# A minibinder for a GAF domain-containing protein

The target is a GAF domain-containing protein.

Target sequence: MFNVENYSGSKEKDYELLIKQLKALLEGETNQVANLANASALLNQFLTETNWVGFYLNDQNELVLGPFQGLPACVRIPFGRGVCGTAAQTQKTQLVADVHQFPGHIACDAASRSEIVVPMVKEGNVIGVLDIDSPITDRFDEIDKKYLELFVEELLPFI

Starting binder sequence: SSGIEKLKRAIIKILLAEIEKLEAEVDGYRPVAKELEEQIKKVEEKIKAGDSEELRKERRELQQKLNANNFPMQQKTIEVIYKEMEIMRLQ

Backbone model:
């Protein structure tokens, strides 16, 4: 009988603290690159069992690599291509249990097995995406989705 | 509970007390930051209506004061975050 120990009741509280930390780091800073760099660093320290945490920024309907933590990554991803491009095109979070089963997956890192991509949308315009990869399948769930969407919502006014 | 758990709880209490003090210090910087931000905004509106060297100098001097206020505020914010991360690791 295998039990996956979960931070029951504490996962939500940990995310609430993450959001408080993000808001504190953003306070008094208006530089987009600085805020995205600190946001990626903060997320990377907070998350467990992830191998890439970072941002892509929209440049004329093409996602271009922004600040991140992890191994070197694809520099450019067209809208509609891969998990990130799909998130940008649909403007909906992509929560992918197994990237090997995602149609059109772009394998920037062969070690990645699951992924969550949250589009960053201002007034109907995609300014980029938050992209997080894990080397295990099913790493991300609806709690992660909820709070990573809130994380992006709090970040948006400062980028 | 074990002696290790008792030690962890003692460390967490110390960290929480340090966080409370740091957060109070951070709060102390906010009124000055807000005032300087409002002054900069007013100068920027004046520049938009009629640019001058005197207004540009005023804006730069206000920005320098804001940066000087915000530097220690951000250092203390980072200290808080590091201590919060340590507490999370201990739990």
């Amino acid at each position: 009988m295998f039990n996956v120990e979960n931070y029951s009741g504490s996962k939500e509280k940990d995310y609430e603290l993450l959001i408080k930390q993000l808001k504190a780091l953003l306070e008094g800073e208006t530089n987009q690159v600085a805020n995205l760099a600190n946001a990626s660093a903060l997320l990377n320290q907070f998350l467990t069992e992830t191998n890439w945490v970072g941002f892509y920024l929209n440049d004329q309907n093409e996602l271009v690599l922004g600040p991140f933590q992890g191994l070197p990554a694809c520099v450019r991803i067209p809208f509609g291509r891969g998990v990130c491009g799909t998130a940008a095109q649909t403007q909906k979070t992509q929560l992918v249990a197994d990237v090997h089963q995602f149609p059109g997956h772009i394998a920037c890192d062969a070690a990645s097995r699951s992924e969550i991509v949250v589009p960053m949308v201002k007034e109907g315009n995609v300014i980029g995406v938050l992209d997080i990869d894990s080397p295990i399948t099913d790493r991300f769930d609806e709690i992660d989705k909820k709070y990573l969407e809130l994380f992006v919502e709090e970040l948006l006014p400062f980028i | 509970s074990s002696g290790i758990e008792k030690l962890k709880r003692a460390i967490i209490k110390i960290l929480l007390a340090e966080i409370e003090k740091l957060e109070a210090e951070v709060d102390g910087y906010r009124p000055v930051a807000k005032e300087l931000e409002e002054q900069i905004k007013k100068v920027e509106e004046k520049i938009k209506a009629g640019d001058s060297e005197e207004l540009r100098k005023e804006r730069r001097e206000l920005q320098q004061k804001l940066n000087a206020n915000n530097f220690p505020m951000q250092q203390k914010t980072i200290e808080v975050i590091y201590k919060e991360m340590e507490i999370m690791r201990l739990q």

All structures and binding effects here are computational predictions, not experimental measurements.

## N70Q and I81A

In the binder's second helix, N70 grazes target G28, while I81 rests against target Q21 and L25. With N70Q and I81A, predicted binding suffers, and the parent sequence stays. The variant has no reliable placement on the target. Alanine may leave too little nonpolar surface against target L25, though N70Q could also contribute.

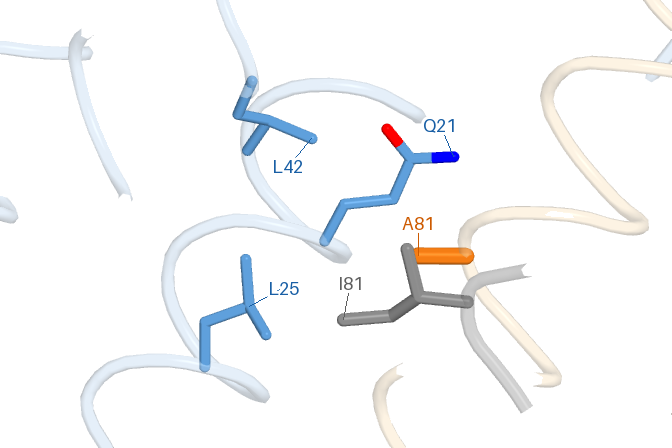
I81A near target Q21, L25 and L42, with the old side chain gray, the new one orange and target residues blue. The close-ups each come from a single predicted structure, whose polar contacts are dashed; only those that persist from model to model count as bonds in the text.

## Q74L and T77V

Binder Q74 brushes target L25, and T77 lies against target A24. The computed call for Q74L and T77V is that binding is about flat, so the parent sequence remains. Both replacements keep the same contacts. Valine resembles threonine in shape, and the added hydrophobicity apparently finds nothing more to bury.

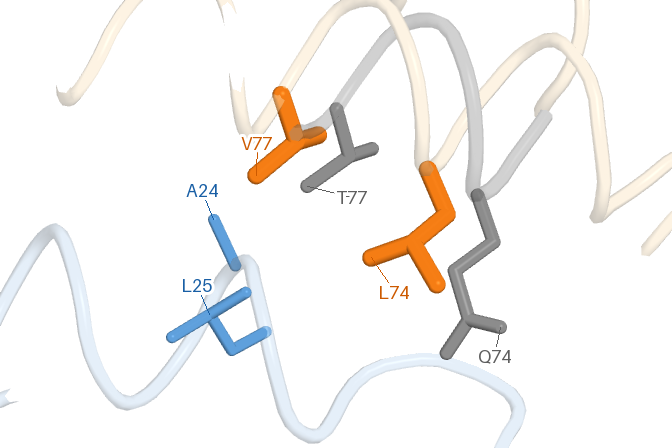
T77V and Q74L beside target A24 and L25.

## E23W, R30E and T77I

From the binder's first helix, E23 and R30 form salt bridges with target K20 and E27, respectively; T77 meets target A24. The binder bearing E23W, R30E and T77I is predicted to stick far worse than the parent sequence and is dropped. Its position is uncertain. Likely causes are the loss of both charge pairs and repulsion between binder E30 and target E27.

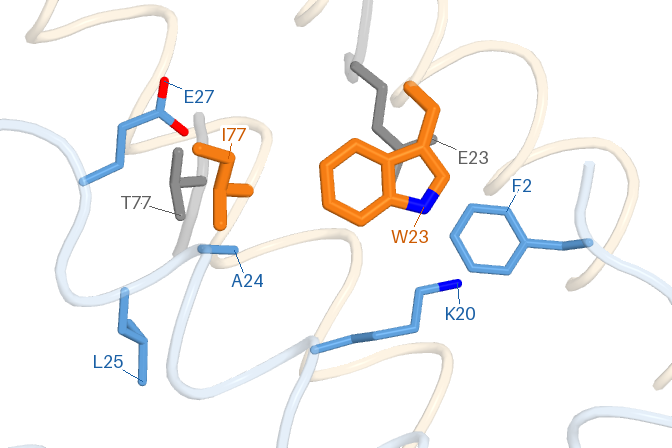
T77I and E23W with target F2, K20, A24, L25 and E27.

## E23D and E84H

Binder E23 and E84 both pair with target K20, and E84 also touches target L17 and hydrogen-bonds to target Q21. If the binder takes on E23D and E84H, its engagement is expected to be impaired, so neither is kept. No dependable complex emerges. Aspartate has less reach and histidine lacks the negative charge, which may leave the lysine poorly partnered.

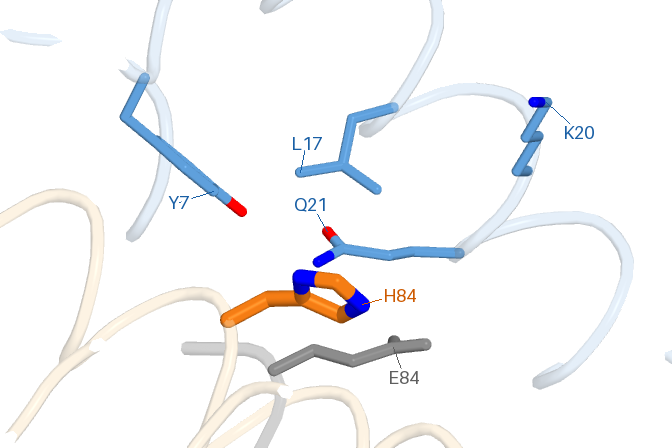
E84H among target Y7, L17, K20 and Q21.

## I47L, R60E and Q91H

Binder I47 and R60, one in each helix, and the terminal Q91 have no lasting target contacts. Predicted binding after I47L, R60E and Q91H is stronger, and this variant becomes the parent sequence. H91 lies against target Y7 and hydrogen-bonds to its backbone, while binder R89 gains a hydrogen bond to target Q45. Anchoring the terminus may help, but indirect effects of L47 and E60, still without steady contacts, cannot be excluded.

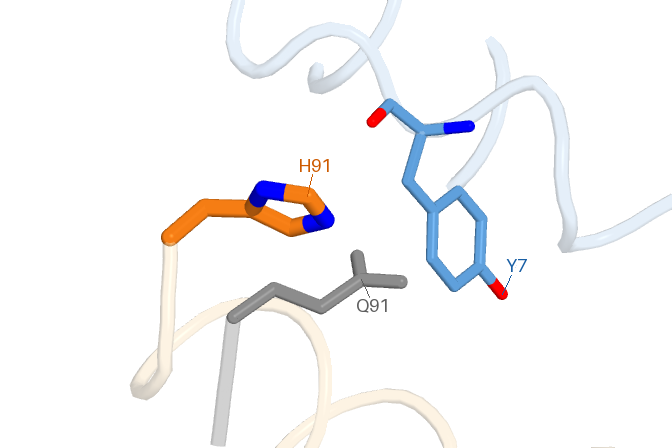
Q91H beside target Y7.

## E23A, I78V and E84A

Binder E23 and E84 share target K20, with E84 also meeting target Y7, L17 and Q21; I78 skims target L25. With E23A, I78V and E84A, modelled binding suffers greatly, and the parent sequence stands. The binder finds no trustworthy orientation, plausibly because both acidic partners of the lysine are gone.

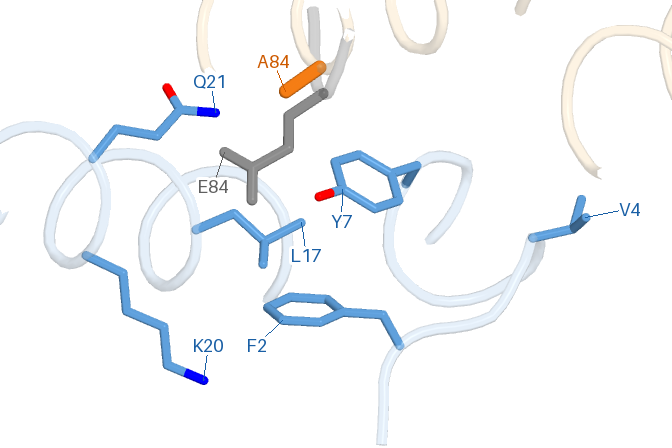
E84A with target F2, V4, Y7, L17, K20 and Q21.

## E23L, R30D, I81M and R89Y

Binder E23 and R30 bridge to target K20 and E27, I81 covers target Q21 and L25, and R89 hydrogen-bonds to target Q45. For E23L, R30D, I81M and R89Y, the prediction is that binding is sharply down; none is retained. The arrangement is unresolved. Removing both charge pairs and placing an acid near target E27 again offers an explanation, although the other mutations may matter.

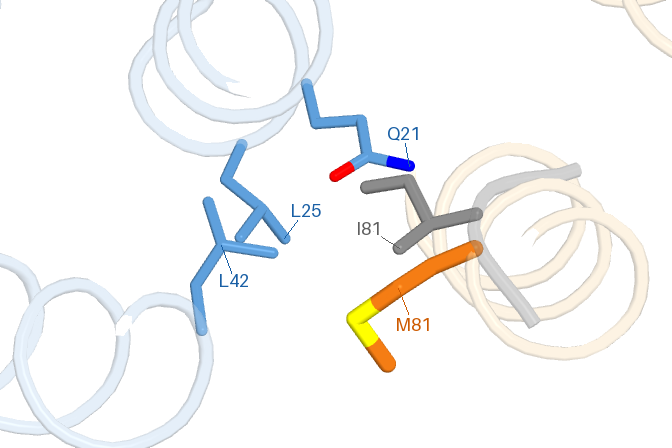
I81M near target Q21, L25 and L42, with the variant overlaid on the parent's pose.

## L16V and T77V

Binder L16, in the first helix, leans on target V4, and T77 on target A24. The binder bearing L16V and T77V is expected to stick about as well as the parent sequence, which is retained. V77 preserves its contact, V16 only brushes target V4, and H91 loses its backbone bond to target Y7. Neither weakened interaction appears essential.

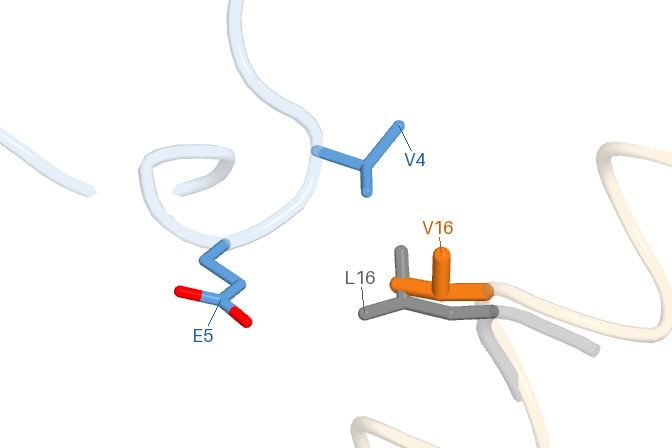
L16V near target V4 and E5.

## Q74R and T77N

Binder Q74 skims the target's E27–E29 loop, and T77 sits on target A24. If the binder takes on Q74R and T77N, its predicted engagement is greatly enhanced, making this the new parent sequence. R74 hydrogen-bonds to the backbone of target L25 and E27. N77 keeps the packing and adds hydrogen bonds to the target's A24 backbone and E27, while R89 releases target Q45.

Where a helix gives way to a loop, backbone carbonyls often lack partners. Arginine and asparagine can donate hydrogen bonds to them, which may explain why this pair achieves what leucine and valine did not.

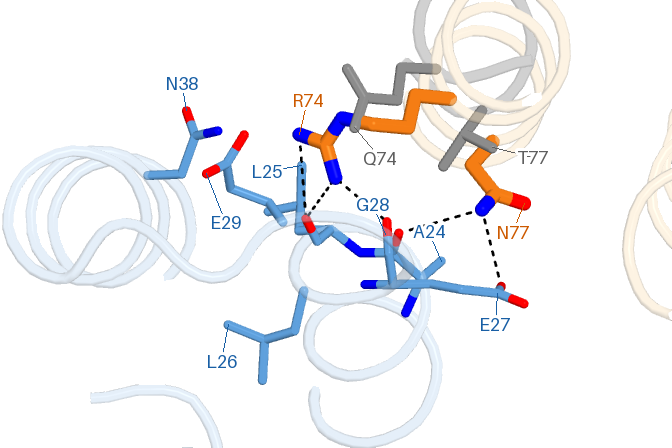
Q74R and T77N with target A24 through E29 and N38.

## E23H, I81L and M85F

Binder E23 pairs with target K20, I81 contacts target Q21 and L25, and M85 contacts target Q45. Computed binding after E23H, I81L and M85F is weaker, and the variant is set aside. H23 meets target F2, while L81 and F85 reach target L42. However, position 81 leaves target L25, binder L16 and M88 lose target V4 and F46, and neither salt bridge to target K20 survives. The new packing seems insufficient compensation.

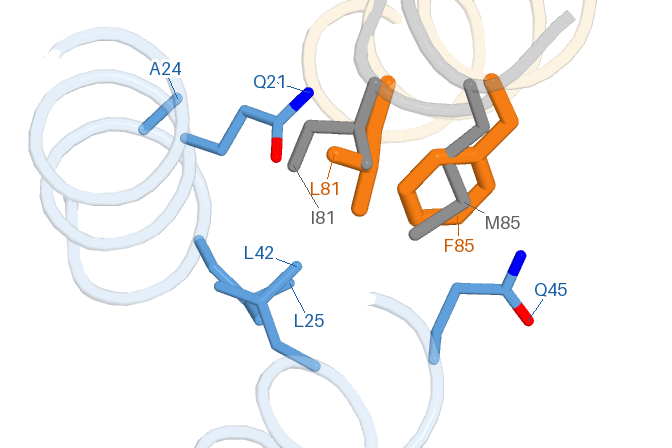
I81L and M85F with target Q21, A24, L25, L42 and Q45.

## M73R, R74Q, N77T and H91Q

Binder M73 touches target E27, R74 and N77 hydrogen-bond around the same loop, and H91 rests on target Y7. With M73R, R74Q, N77T and H91Q, predicted binding suffers, leaving the parent sequence unchanged. R73 gains a salt bridge and a backbone bond with target E27, and Q91 bonds to the target Y7 backbone, so that contact does not require histidine. The hydrogen bonds from positions 74 and 77 vanish, a loss that probably outweighs these gains.

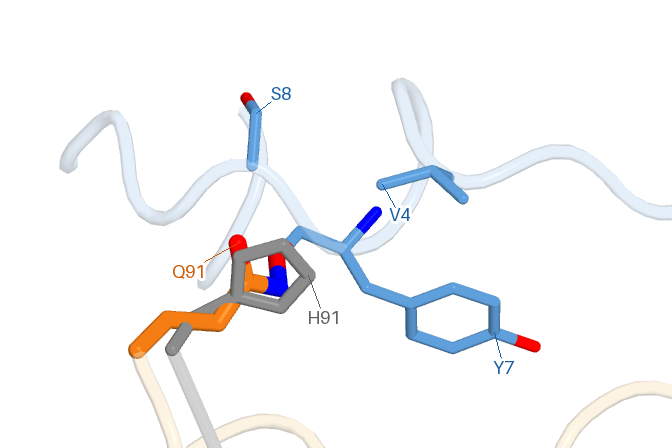
H91Q near target V4, Y7 and S8.

## A10K, L16S, M73L and I81V

Binder A10 has no steady partner, L16 contacts target N3, V4 and Y7, M73 meets target E27, and I81 covers target Q21 and L25. The computed call for A10K, L16S, M73L and I81V is that binding is up, and all are carried forward. L73 and V81 keep their partners, S16 grazes target V4 and E5, and K10 stays unengaged.

Binder I78 now settles against target L25, E84 trades target Y7 for V4, and R74 moves its backbone bonding to target G28. Smaller side chains may permit closer seating, but no single mutation can be credited.

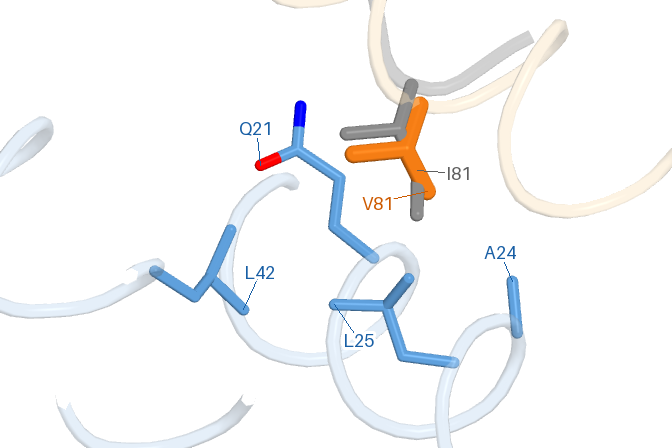
I81V with target Q21, A24, L25 and L42.

## E23Y, N77I, M88F and H91W

Binder E23 pairs with target K20, N77 bonds to target A24 and E27, M88 nestles among target Y7, D14, L17 and F46, and H91 holds target Y7. The binder bearing E23Y, N77I, M88F and H91W is predicted to stick far worse than the parent sequence and is discarded. No convincing fit is found. The mutations remove a charge and a hydrogen-bonding amide, and the larger rings may crowd the region around target Y7.

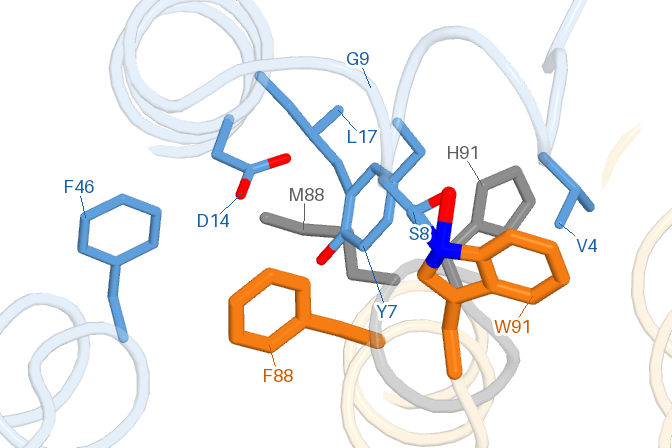
M88F and H91W with target V4, Y7, S8, G9, D14, L17 and F46.

## S16G, E23K, R30Q and R74M

Binder S16 brushes target V4 and E5, E23 and R30 bridge to target K20 and E27, and R74 bonds to the target G28 backbone. If the binder takes on S16G, E23K, R30Q and R74M, its engagement is expected to be severely impaired, so the parent sequence stays. Q30 hydrogen-bonds to target E27, but K23 has no stable partner, M74 only skims the loop, and E84 loses its salt bridge. Charge repulsion near target K20 may contribute, and new contacts with target M1 and F2 apparently cannot compensate.

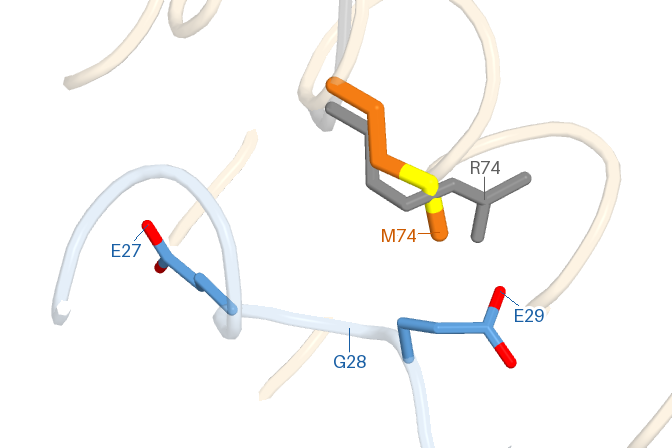
R74M beside target E27, G28 and E29.

## E23V and N77A

Binder E23 pairs with target K20, and N77 hydrogen-bonds to target A24 and E27. Predicted binding after E23V and N77A is much weaker, and both are rejected. The binder's placement becomes doubtful. Neither nonpolar side chain can reproduce the polar contacts, suggesting that at least one of these sites is important.

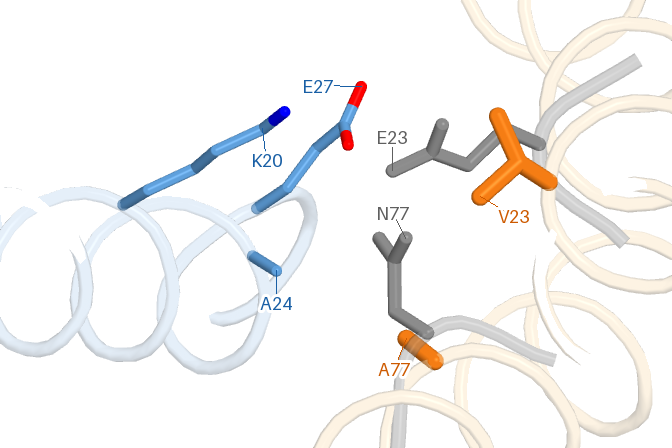
N77A and E23V with target K20, A24 and E27.

## I78M and H91L

Binder I78 presses on target L25, while H91 touches target Y7 and bonds to its backbone. With I78M and H91L, modelled binding suffers, and neither is adopted. M78 only grazes target L25, and L91 keeps the packing without the hydrogen bond. Binder M88 also loses target D14 and F46, suggesting looser seating despite new contacts with target M1 and F2.

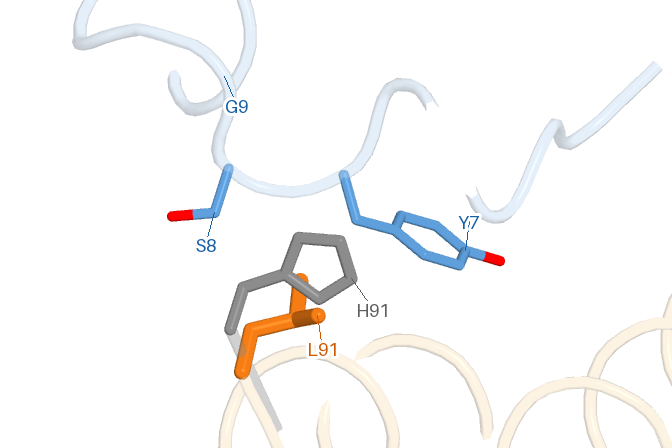
H91L near target Y7, S8 and G9.

## S16L, R74N and N77Q

Binder S16 skims target V4 and E5, while R74 and N77 bond to the backbone of target G28 and A24, respectively. For S16L, R74N and N77Q, the prediction is that binding is down, so the parent sequence remains. Q77 still hydrogen-bonds to target E27, but both backbone bonds disappear, I78 leaves target L25, and L16 finds no steady partner. Side-chain length probably matters: asparagine may be too short at 74, and glutamine too long at 77.

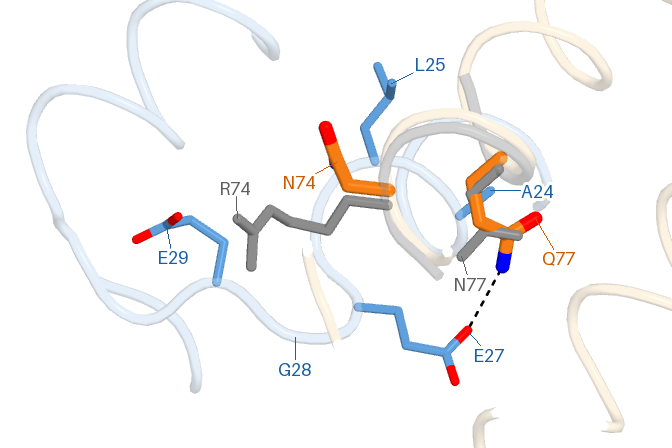
N77Q and R74N with target A24, L25, E27, G28 and E29.

## What this target wants from a binder

The best design, predicted to bind far better than the start through a confidently modelled interface, carries A10K, L16S, I47L, R60E, M73L, Q74R, T77N, I81V and Q91H.

Final binder sequence: SSGIEKLKRKIIKILSAEIEKLEAEVDGYRPVAKELEEQIKKVEEKLKAGDSEELRKEREELQQKLNANNFPLRQKNIEVVYKEMEIMRLH

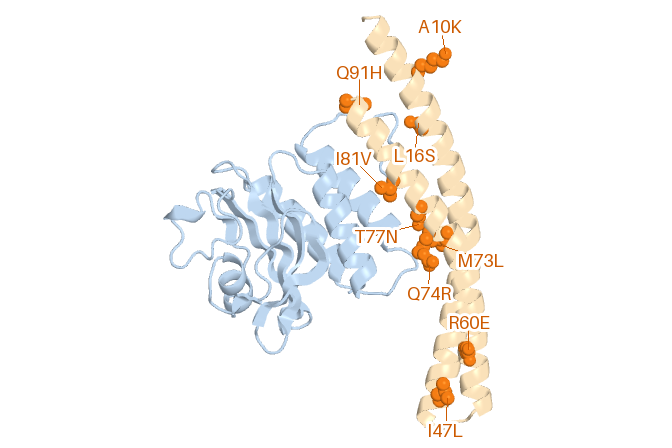
The final complex, with the target pale blue, the binder pale orange and side chains changed from the start as orange spheres.

The predictions favor complementary charges: binder E23 and E84 around target K20, and binder R30 opposite target E27. Every variant replacing E23 fares worse, although none changes it alone. They also favor hydrogen-bond donors of suitable reach where the target's helix meets its loop, with binder R74 at the G28 backbone and N77 at the A24 backbone and E27.

Nonpolar side chains of moderate size suit the remaining modelled surface. Binder I78 and V81 cover target L25, L73 meets target E27, M85 meets target Q45, I87 meets target V4, and M88 lies among target Y7, D14, L17 and F46. A polar residue at binder position 91 can bond to the target Y7 backbone.

With the caution that all mutations are tested in groups, the predictions argue against removing the acids near target K20, placing an acid at binder position 30, giving up the R74 and N77 pair, or adding bulkier aromatic rings at binder positions 85, 88 and 91.